Our target is the bacterial flagellar basal-body rod protein FlgC.

Here is its sequence: MRVNEISAFDIAKSGIKAQRLRMMIIANNIANAETTRTEKGGGPFRRQVVELLGHSIRGTSPIGKAGVEVKRVSYDMSPFKEVYEPGHPDADENGIVRYPNVNIPVEMADLVSAQRVYEANISVLVATRQIRQRALEILQR

And here is the starting minibinder: MTELERQMRRRRKLIAKAAAILLKLLGAPSVDPDALEEAERKLEEARKLPKDPEYAEEDKVIYEKAMKFLEKVRKQ

The predicted pose of the binder on its target:
């Protein structure tokens, strides 16, 4: 079995898993863009960020260890958006409602981007599997 | 906020929630049928709601991707 094909397969699998989680986090940010009170904290939903642990896009890492993994999911600590809505149930004593630090257009663009990377990894996985299958067919001849 | 604006925001929220459910199901060892039904309901409701014209292209792409995730989950 060729080392290059095994490494490409493993890299694609790790990328699929990483981008799936990334897409899920972005989708949750979009879904909660107007959640002014969470059950856990009593305050607004705070945007989540996926930090990836992997090798340089330039390919400076050892190829055999190349891959993308989720390092952590953390919170974006940028300020909440403050809006004057005195009739809102979550308004404070000054009539100010804090909204999540989620920029919908940015999140939607990020979701599309993550989906494109996900699909690219799927294409690599399929191609690598096809090469492996053809190699096995040759051995059976 | 106008009723039209409320409906457009609801559409985005429904699609995003459905996508999050489906992505979780794609990573799971087995498909929770209640979760799958919930995602299907959300996408069907979203289909009936108006798109935000300012983000129409992004909306179209995200909805189509969510439907592709649904198709993949159904094949599991």
């Amino acid at each position: 079995m060729r080392v290059n094909e095994i490494s490409a397969f493993d890299i694609a699998k790790s990328g699929i898993k990483a981008q799936r989680l990334r897409m899920m986090i972005i989708a949750n940010n979009i879904a909660n863009a107007e959640t002014t009170r969470t059950e856990k904290g009593g305050g607004p939903f705070r945007r989540q960020v996926v930090e990836l642990l992997g090798h340089s896009i330039r390919g400076t890492s050892p190829i055999g260890k190349a891959g993308v993994e989720v390092k952590r999911v953390s919170y974006d600590m940028s300020p909440f958006k403050e809006v004057y809505e005195p009739g809102h149930p979550d308004a404070d004593e000054n009539g100010i409602v804090r909204y999540p630090n989620v920029n919908i257009p940015v999140e939607m663009a990020d979701l599309v981007s993550a989906q494109r990377v996900y699909e690219a990894n799927i294409s690599v996985l399929v191609a690598t599997r096809q090469i492996r299958q053809r190699a096995l067919e040759i051995l059976q001849r | 906020m106008t009723e039209l604006e409320r409906q457009m925001r609801r559409r985005r929220k429904l699609i995003a929630k459905a996508a999050a459910i489906l992505l979780k199901l794609l990573g799971a060892p087995s498909v929770d049928p209640d979760a799958l039904e919930e995602a299907e309901r959300k996408l069907e409701e979203a289909r009936k709601l108006p798109k935000d014209p300012e983000y129409a292209e992004e909306d179209k792409v995200i909805y189509e991707k969510a439907m592709k995730f649904l198709e993949k989950v159904r094949k599991q």

Every structure and every effect on binding described here is a computed prediction; none has been measured.

We begin with Leu26 to Pro, in helix 1 of the binder. Predicted affinity falls sharply. The leucine only grazes the target's Arg20, yet with proline the binder can no longer be placed reliably on FlgC. Proline lacks the backbone amide hydrogen that a helix uses, so a distorted helix is a likely cause. The starting design remains our template, the best design so far, on which each variant is built and against which it is judged.

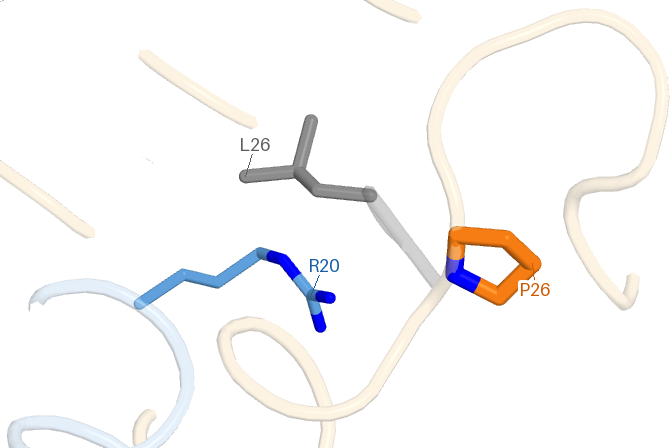
Leu26 to Pro near the target's Arg20, with the variant laid onto the template's pose, the old side chain in gray, the new one in orange and the target residue in blue. Only one of the repeated predictions is pictured each time, with dashes for its possible hydrogen bonds; the discussion ignores those that don't recur across predictions.

At the same position, take Leu26 to Ala. This variant is expected to be a weaker binder, and its placement is also uncertain. Alanine suits a helix, so backbone distortion is unlikely to explain both results. Leucine's bulk may support the binder's own fold, since its faint contact with the target's Arg20 explains little.

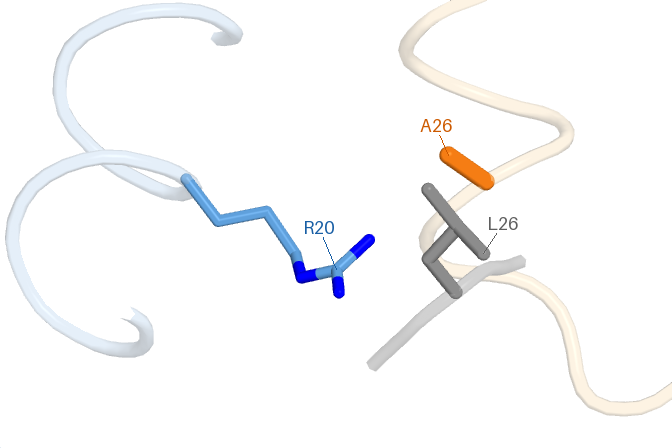
Leu26 to Ala, beside the target's Arg20.

Now to helix 3 of the binder, and Val61 to Ile. Predicted affinity is essentially unchanged. Both of these branched, nonpolar side chains rest against the target's Val112, and the extra carbon finds no new partner. The template keeps its valine.

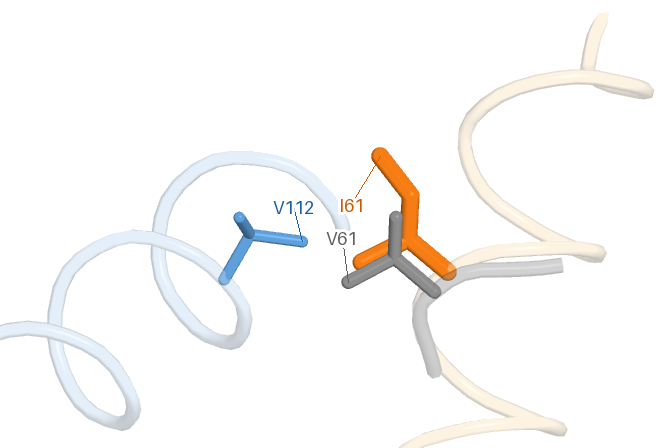
Val61 to Ile, with the target's Val112.

Back in helix 1, we have Ala19 to Leu. The modelled interface improves. Alanine makes no consistent contact with FlgC, whereas leucine reaches the target's Ala27 and Leu111. Both are nonpolar, so the larger side chain probably fills a hydrophobic gap that a methyl group leaves open. This variant becomes the template.

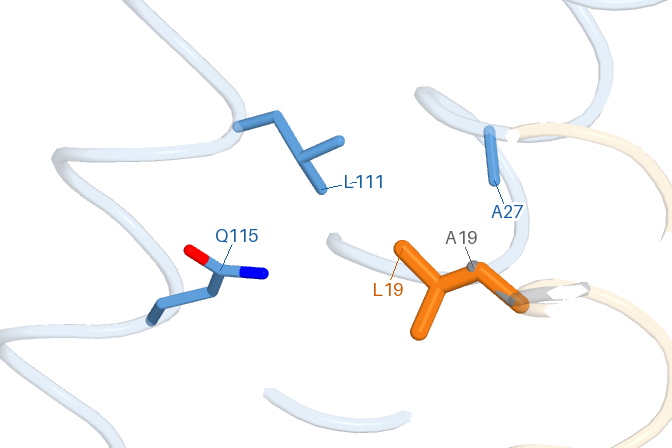
Ala19 to Leu, among the target's Ala27, Leu111 and Gln115.

The next substitution is Val61 to Gln, in helix 3. Predicted affinity rises substantially. Glutamine keeps the contact that valine has with the target's Val112 and adds a hydrogen bond to the target's Arg116. Since isoleucine makes no real difference here, the benefit seems to come from a polar tip on a stem long enough to reach the arginine. Gln61 joins Leu19 in the template.

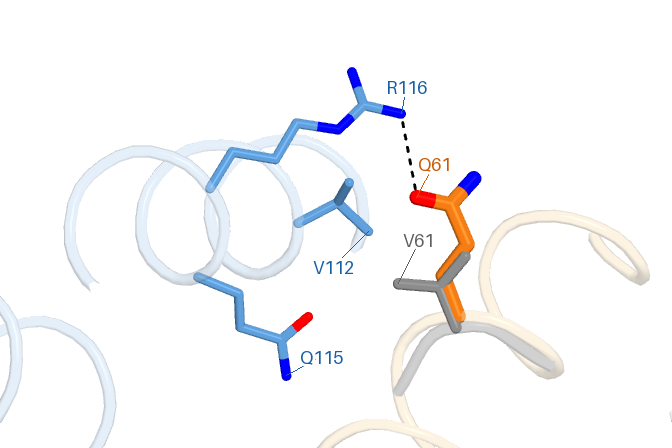
Val61 to Gln, with Val112, Gln115 and Arg116 of the target.

Consider Gly27 to Trp, in helix 1. The modelled interface deteriorates severely. Glycine hardly meets the target's Arg20, while tryptophan presses against Arg20, Met23 and Met24, and the binder shifts. Its Lys24 gains the target's Met24, but its Arg12, Ala16 and Leu23 lose the target's Ile30, Ala27 and Arg20, respectively. Making room for the large ring apparently costs more along the helix than it earns locally.

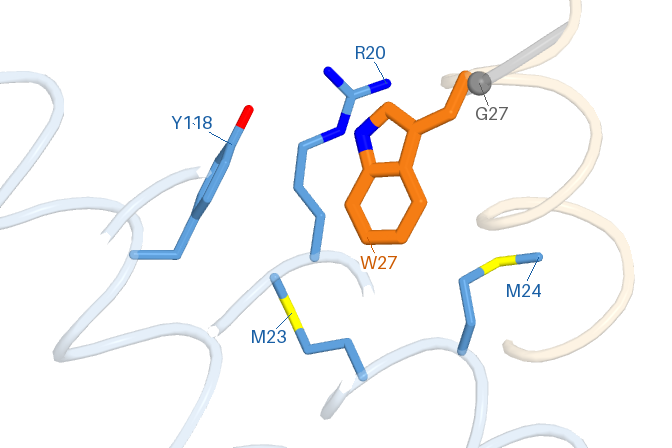
Gly27 to Trp near the target's Arg20, Met23, Met24 and Tyr118, with the template laid onto the new pose.

Earlier in that helix comes Lys13 to Glu. We expect a much weaker binder. Lysine lies against the target's Ala31, which glutamate scarcely reaches, and the binder's Lys17 picks up a contact with that alanine. Lost packing may be only part of the story, because the substitution also puts a negative charge in the neighborhood of the target's Glu34, where repulsion is plausible.

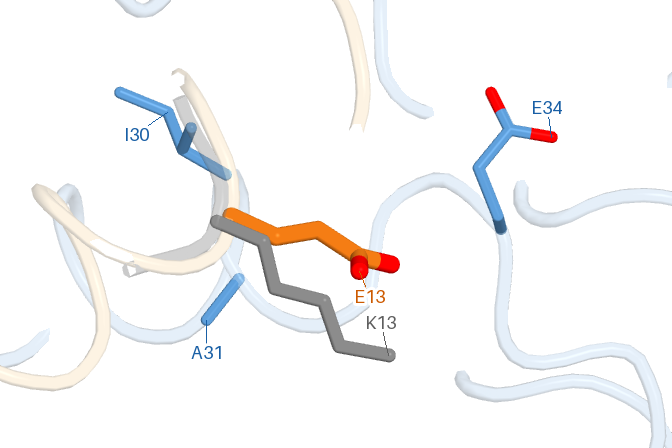
Lys13 to Glu, with the target's Ile30, Ala31 and Glu34.

What about Phe69 to Ile, in helix 3? Predicted affinity drops steeply. The phenylalanine ring sits against the target's Met23 and Tyr118, but isoleucine holds no lasting contact with either. The hydrogen bond from the binder's Gln61 to the target's Arg116 disappears too. Being hydrophobic seems insufficient here if the side chain cannot span the distance.

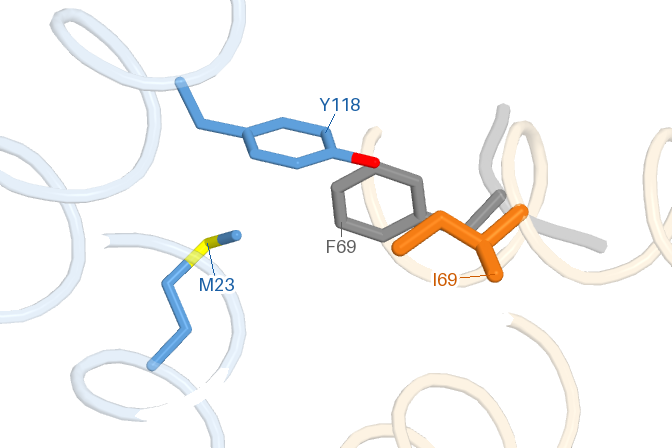
Phe69 to Ile, shown with the target's Met23 and Tyr118.

We return to helix 1 for Gly27 to Glu. The modelled interface deteriorates. Glutamate leans on the target's Arg20, which glycine only brushes, but no salt bridge appears despite the opposite charges. Taken with the tryptophan variant, this suggests that the position has little room for a side chain, or that the backbone prefers glycine.

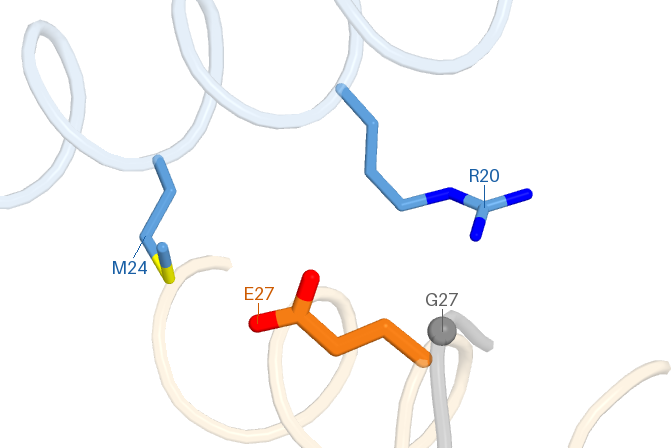
Gly27 to Glu, near Arg20 and Met24 of the target.

Toward the end of helix 3 we have Lys72 to Leu. Predicted affinity falls. Lysine makes only glancing contact with the target's Tyr118 and Ile122, and leucine settles against neither. Such faint contacts do not readily explain the result, though a position at the edge of the interface may simply suit a charged residue better.

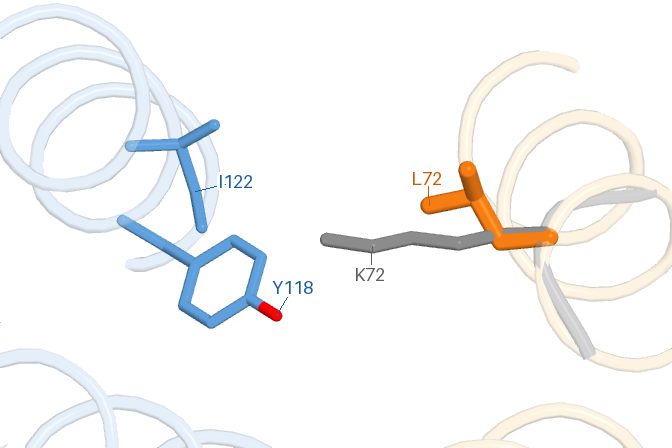
Lys72 to Leu, with the target's Tyr118 and Ile122.

Two turns back along that helix is Lys65 to Asn. This is expected to be a far weaker binder. Lysine runs alongside the target's Gln115 and Glu119 and forms a salt bridge with the glutamate. Asparagine, shorter and neutral, retains only Gln115, and the binder's Gln61 also loses its hydrogen bond to the target's Arg116. Both length and charge probably matter, although this variant cannot separate them.

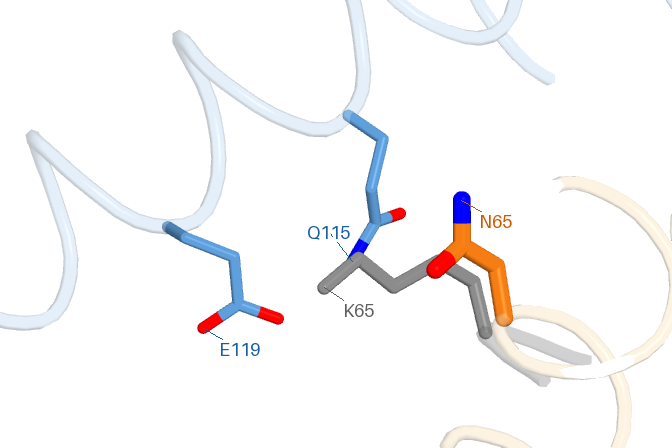
Lys65 to Asn, beside the target's Gln115 and Glu119.

Next is Ala16 to Leu, in the middle of helix 1. The modelled interface deteriorates badly. Alanine nestles among the target's Ala27, Ile30 and Ala31, and with leucine there is no trustworthy arrangement of the complex. The likely reason is crowding. The same substitution finds space at binder position 19, but here the methyl group is already up against FlgC.

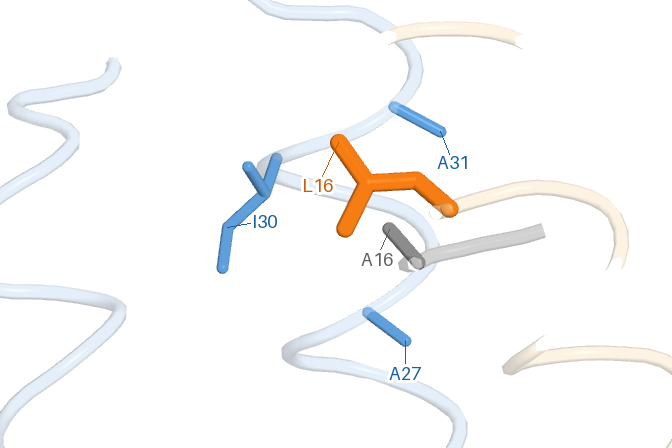
Ala16 to Leu, among Ala27, Ile30 and Ala31 of the target.

In helix 3 again, take Phe69 to Met. Predicted affinity declines. Methionine preserves the contact with the target's Met23 but gives up Tyr118. That gives us an orderly series: phenylalanine touches both residues, methionine keeps Met23 and fares worse, and isoleucine keeps neither and fares much worse. The breadth of the aromatic ring appears to be what suits this spot.

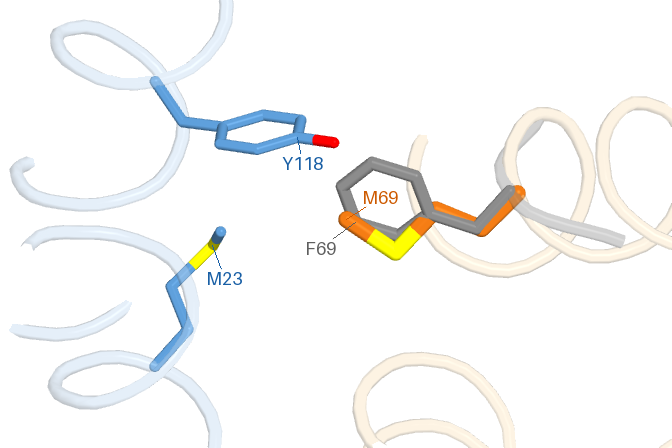
Phe69 to Met, with the target's Met23 and Tyr118.

In the loop before helix 3, the substitution is Tyr55 to Arg. The variant is expected to bind more weakly. Tyrosine covers the target's Pro105 and Met108, while arginine instead forms a salt bridge with the target's Glu34, and the binder moves. Its Lys24 and Glu58 gain the target's Met24 and Pro105, respectively, and its Lys65 gains a hydrogen bond to the target's Gln115. Meanwhile its Arg12, Ala16 and Leu19 come away from the target's Ile30, Ala27 and Leu111. The new interactions apparently do not repay the lost nonpolar packing.

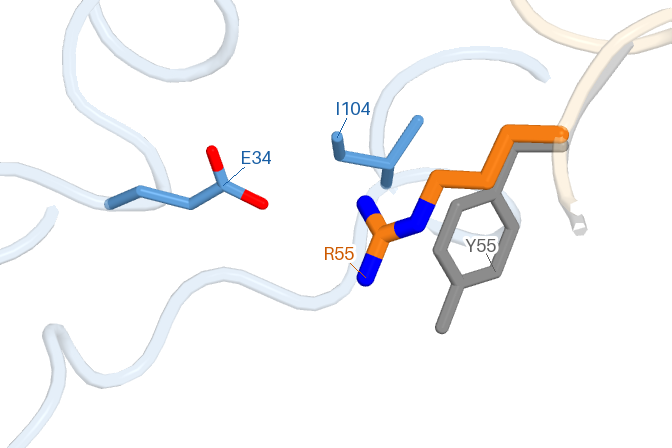
Tyr55 to Arg near the target's Glu34 and Ile104, with the template laid onto the new pose.

Now Arg9 to Ala, early in helix 1. Predicted affinity goes down. Arginine lies against the target's Glu34 and pairs with its charge, whereas alanine is almost out of reach. The binder's Arg12 also loses contact with the target's Ile30. As with binder position 13, the result suggests that this end of the site favors positive charge.

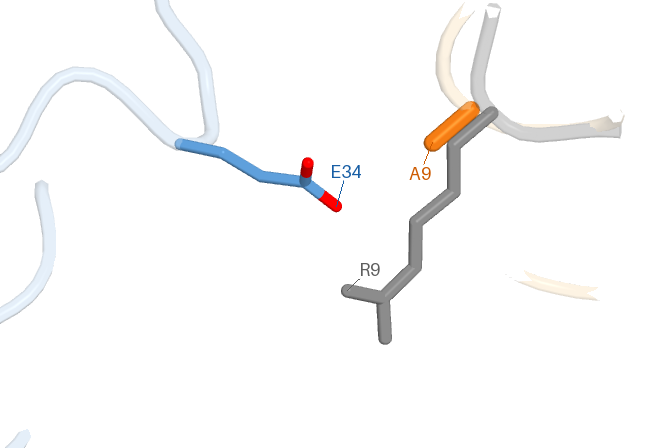
Arg9 to Ala, opposite the target's Glu34.

In helix 3 we come to Ile62 to Leu. This variant is expected to be a stronger binder. Isoleucine contacts the target's Met108, Leu111 and Val112; leucine keeps Met108 and exchanges the others for Ile30. Elsewhere, the binder's Lys24 gains the target's Met24, and its Tyr55 and Glu58 both gain the target's Ile104. Its Ala16, Tyr55 and Gln61 lose their packing against the target's Ala27, Met108 and Val112, respectively. The two side chains are the same size, so moving the branch point presumably lets the surfaces settle together better. Leu62 goes into the template.

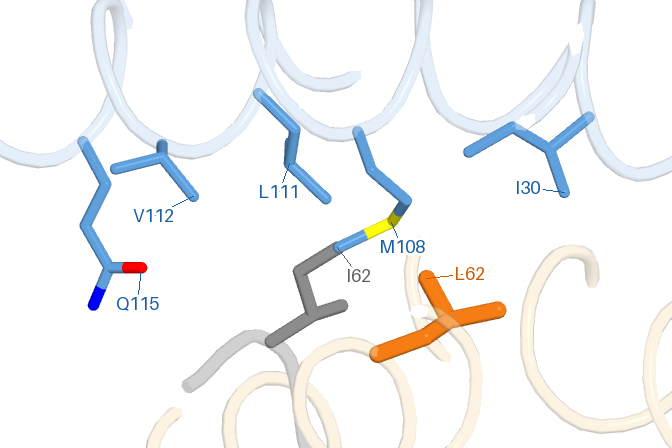
Ile62 to Leu, with the target's Ile30, Met108, Leu111, Val112 and Gln115.

Further along helix 3, consider Lys72 to Met. Predicted affinity holds about level. In this template the lysine just skims the target's Glu119, and methionine is equally marginal against the target's Tyr118. Neither seems to contribute much directly, and the lysine stays.

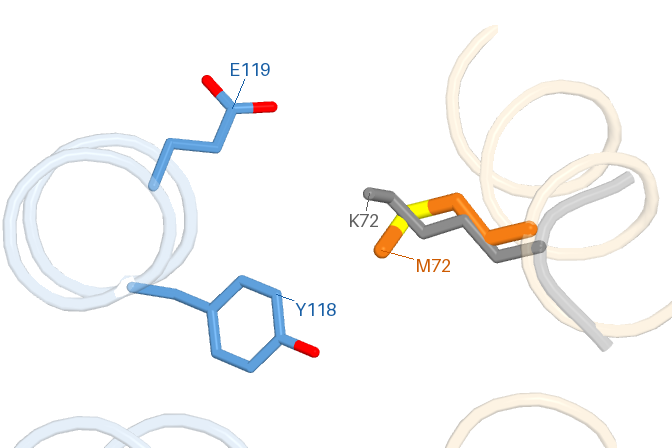
Lys72 to Met, near the target's Tyr118 and Glu119.

The best design overall therefore carries Ala19 to Leu, Val61 to Gln and Ile62 to Leu. It is expected to be a much stronger binder than the starting design, and its interface is modelled with confidence.

Here is its sequence: MTELERQMRRRRKLIAKALAILLKLLGAPSVDPDALEEAERKLEEARKLPKDPEYAEEDKQLYEKAMKFLEKVRKQ

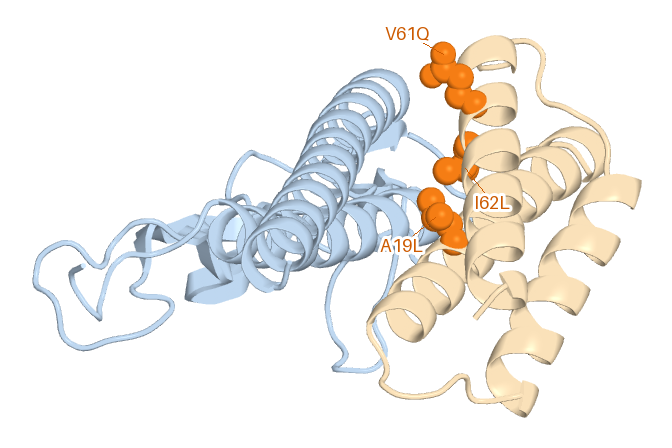
The whole final complex, with the target in pale blue, the binder in pale orange and the side chains that differ from the start as orange spheres.

So what does FlgC want from a binder? The predictions favor a closely fitted nonpolar center. On binder helix 1, that means a small Ala16 against the target's Ile30 and Ala31, a larger Leu19 reaching Ala27 and Leu111, and Leu23 beside Arg20, Met23 and Met24, although that last position is never varied. On binder helix 3, it means Leu62 against the target's Ile30 and Met108, and an aromatic Phe69 across Met23 and Tyr118. In the binder's loop, Tyr55 covers the target's Ile104 and Pro105.

Around that center, the predictions favor long polar side chains: the binder's Arg9 and Lys13 toward the target's Glu34 and Ala31, along with its Gln61 and Lys65. Their partners can change. In the final model, Lys65 hydrogen-bonds to the target's Gln115 while the binder's Lys68 supplies the salt bridge to Glu119, and Gln61, despite its large predicted benefit, no longer shows a steady bond to the target's Arg116.

As for what to avoid in the binder, the predictions argue against added bulk at positions 16 and 27, proline or alanine at 26, leucine at 72, giving up the rings at 55 and 69, and removing or reversing the positive charges at 9, 13 and 65.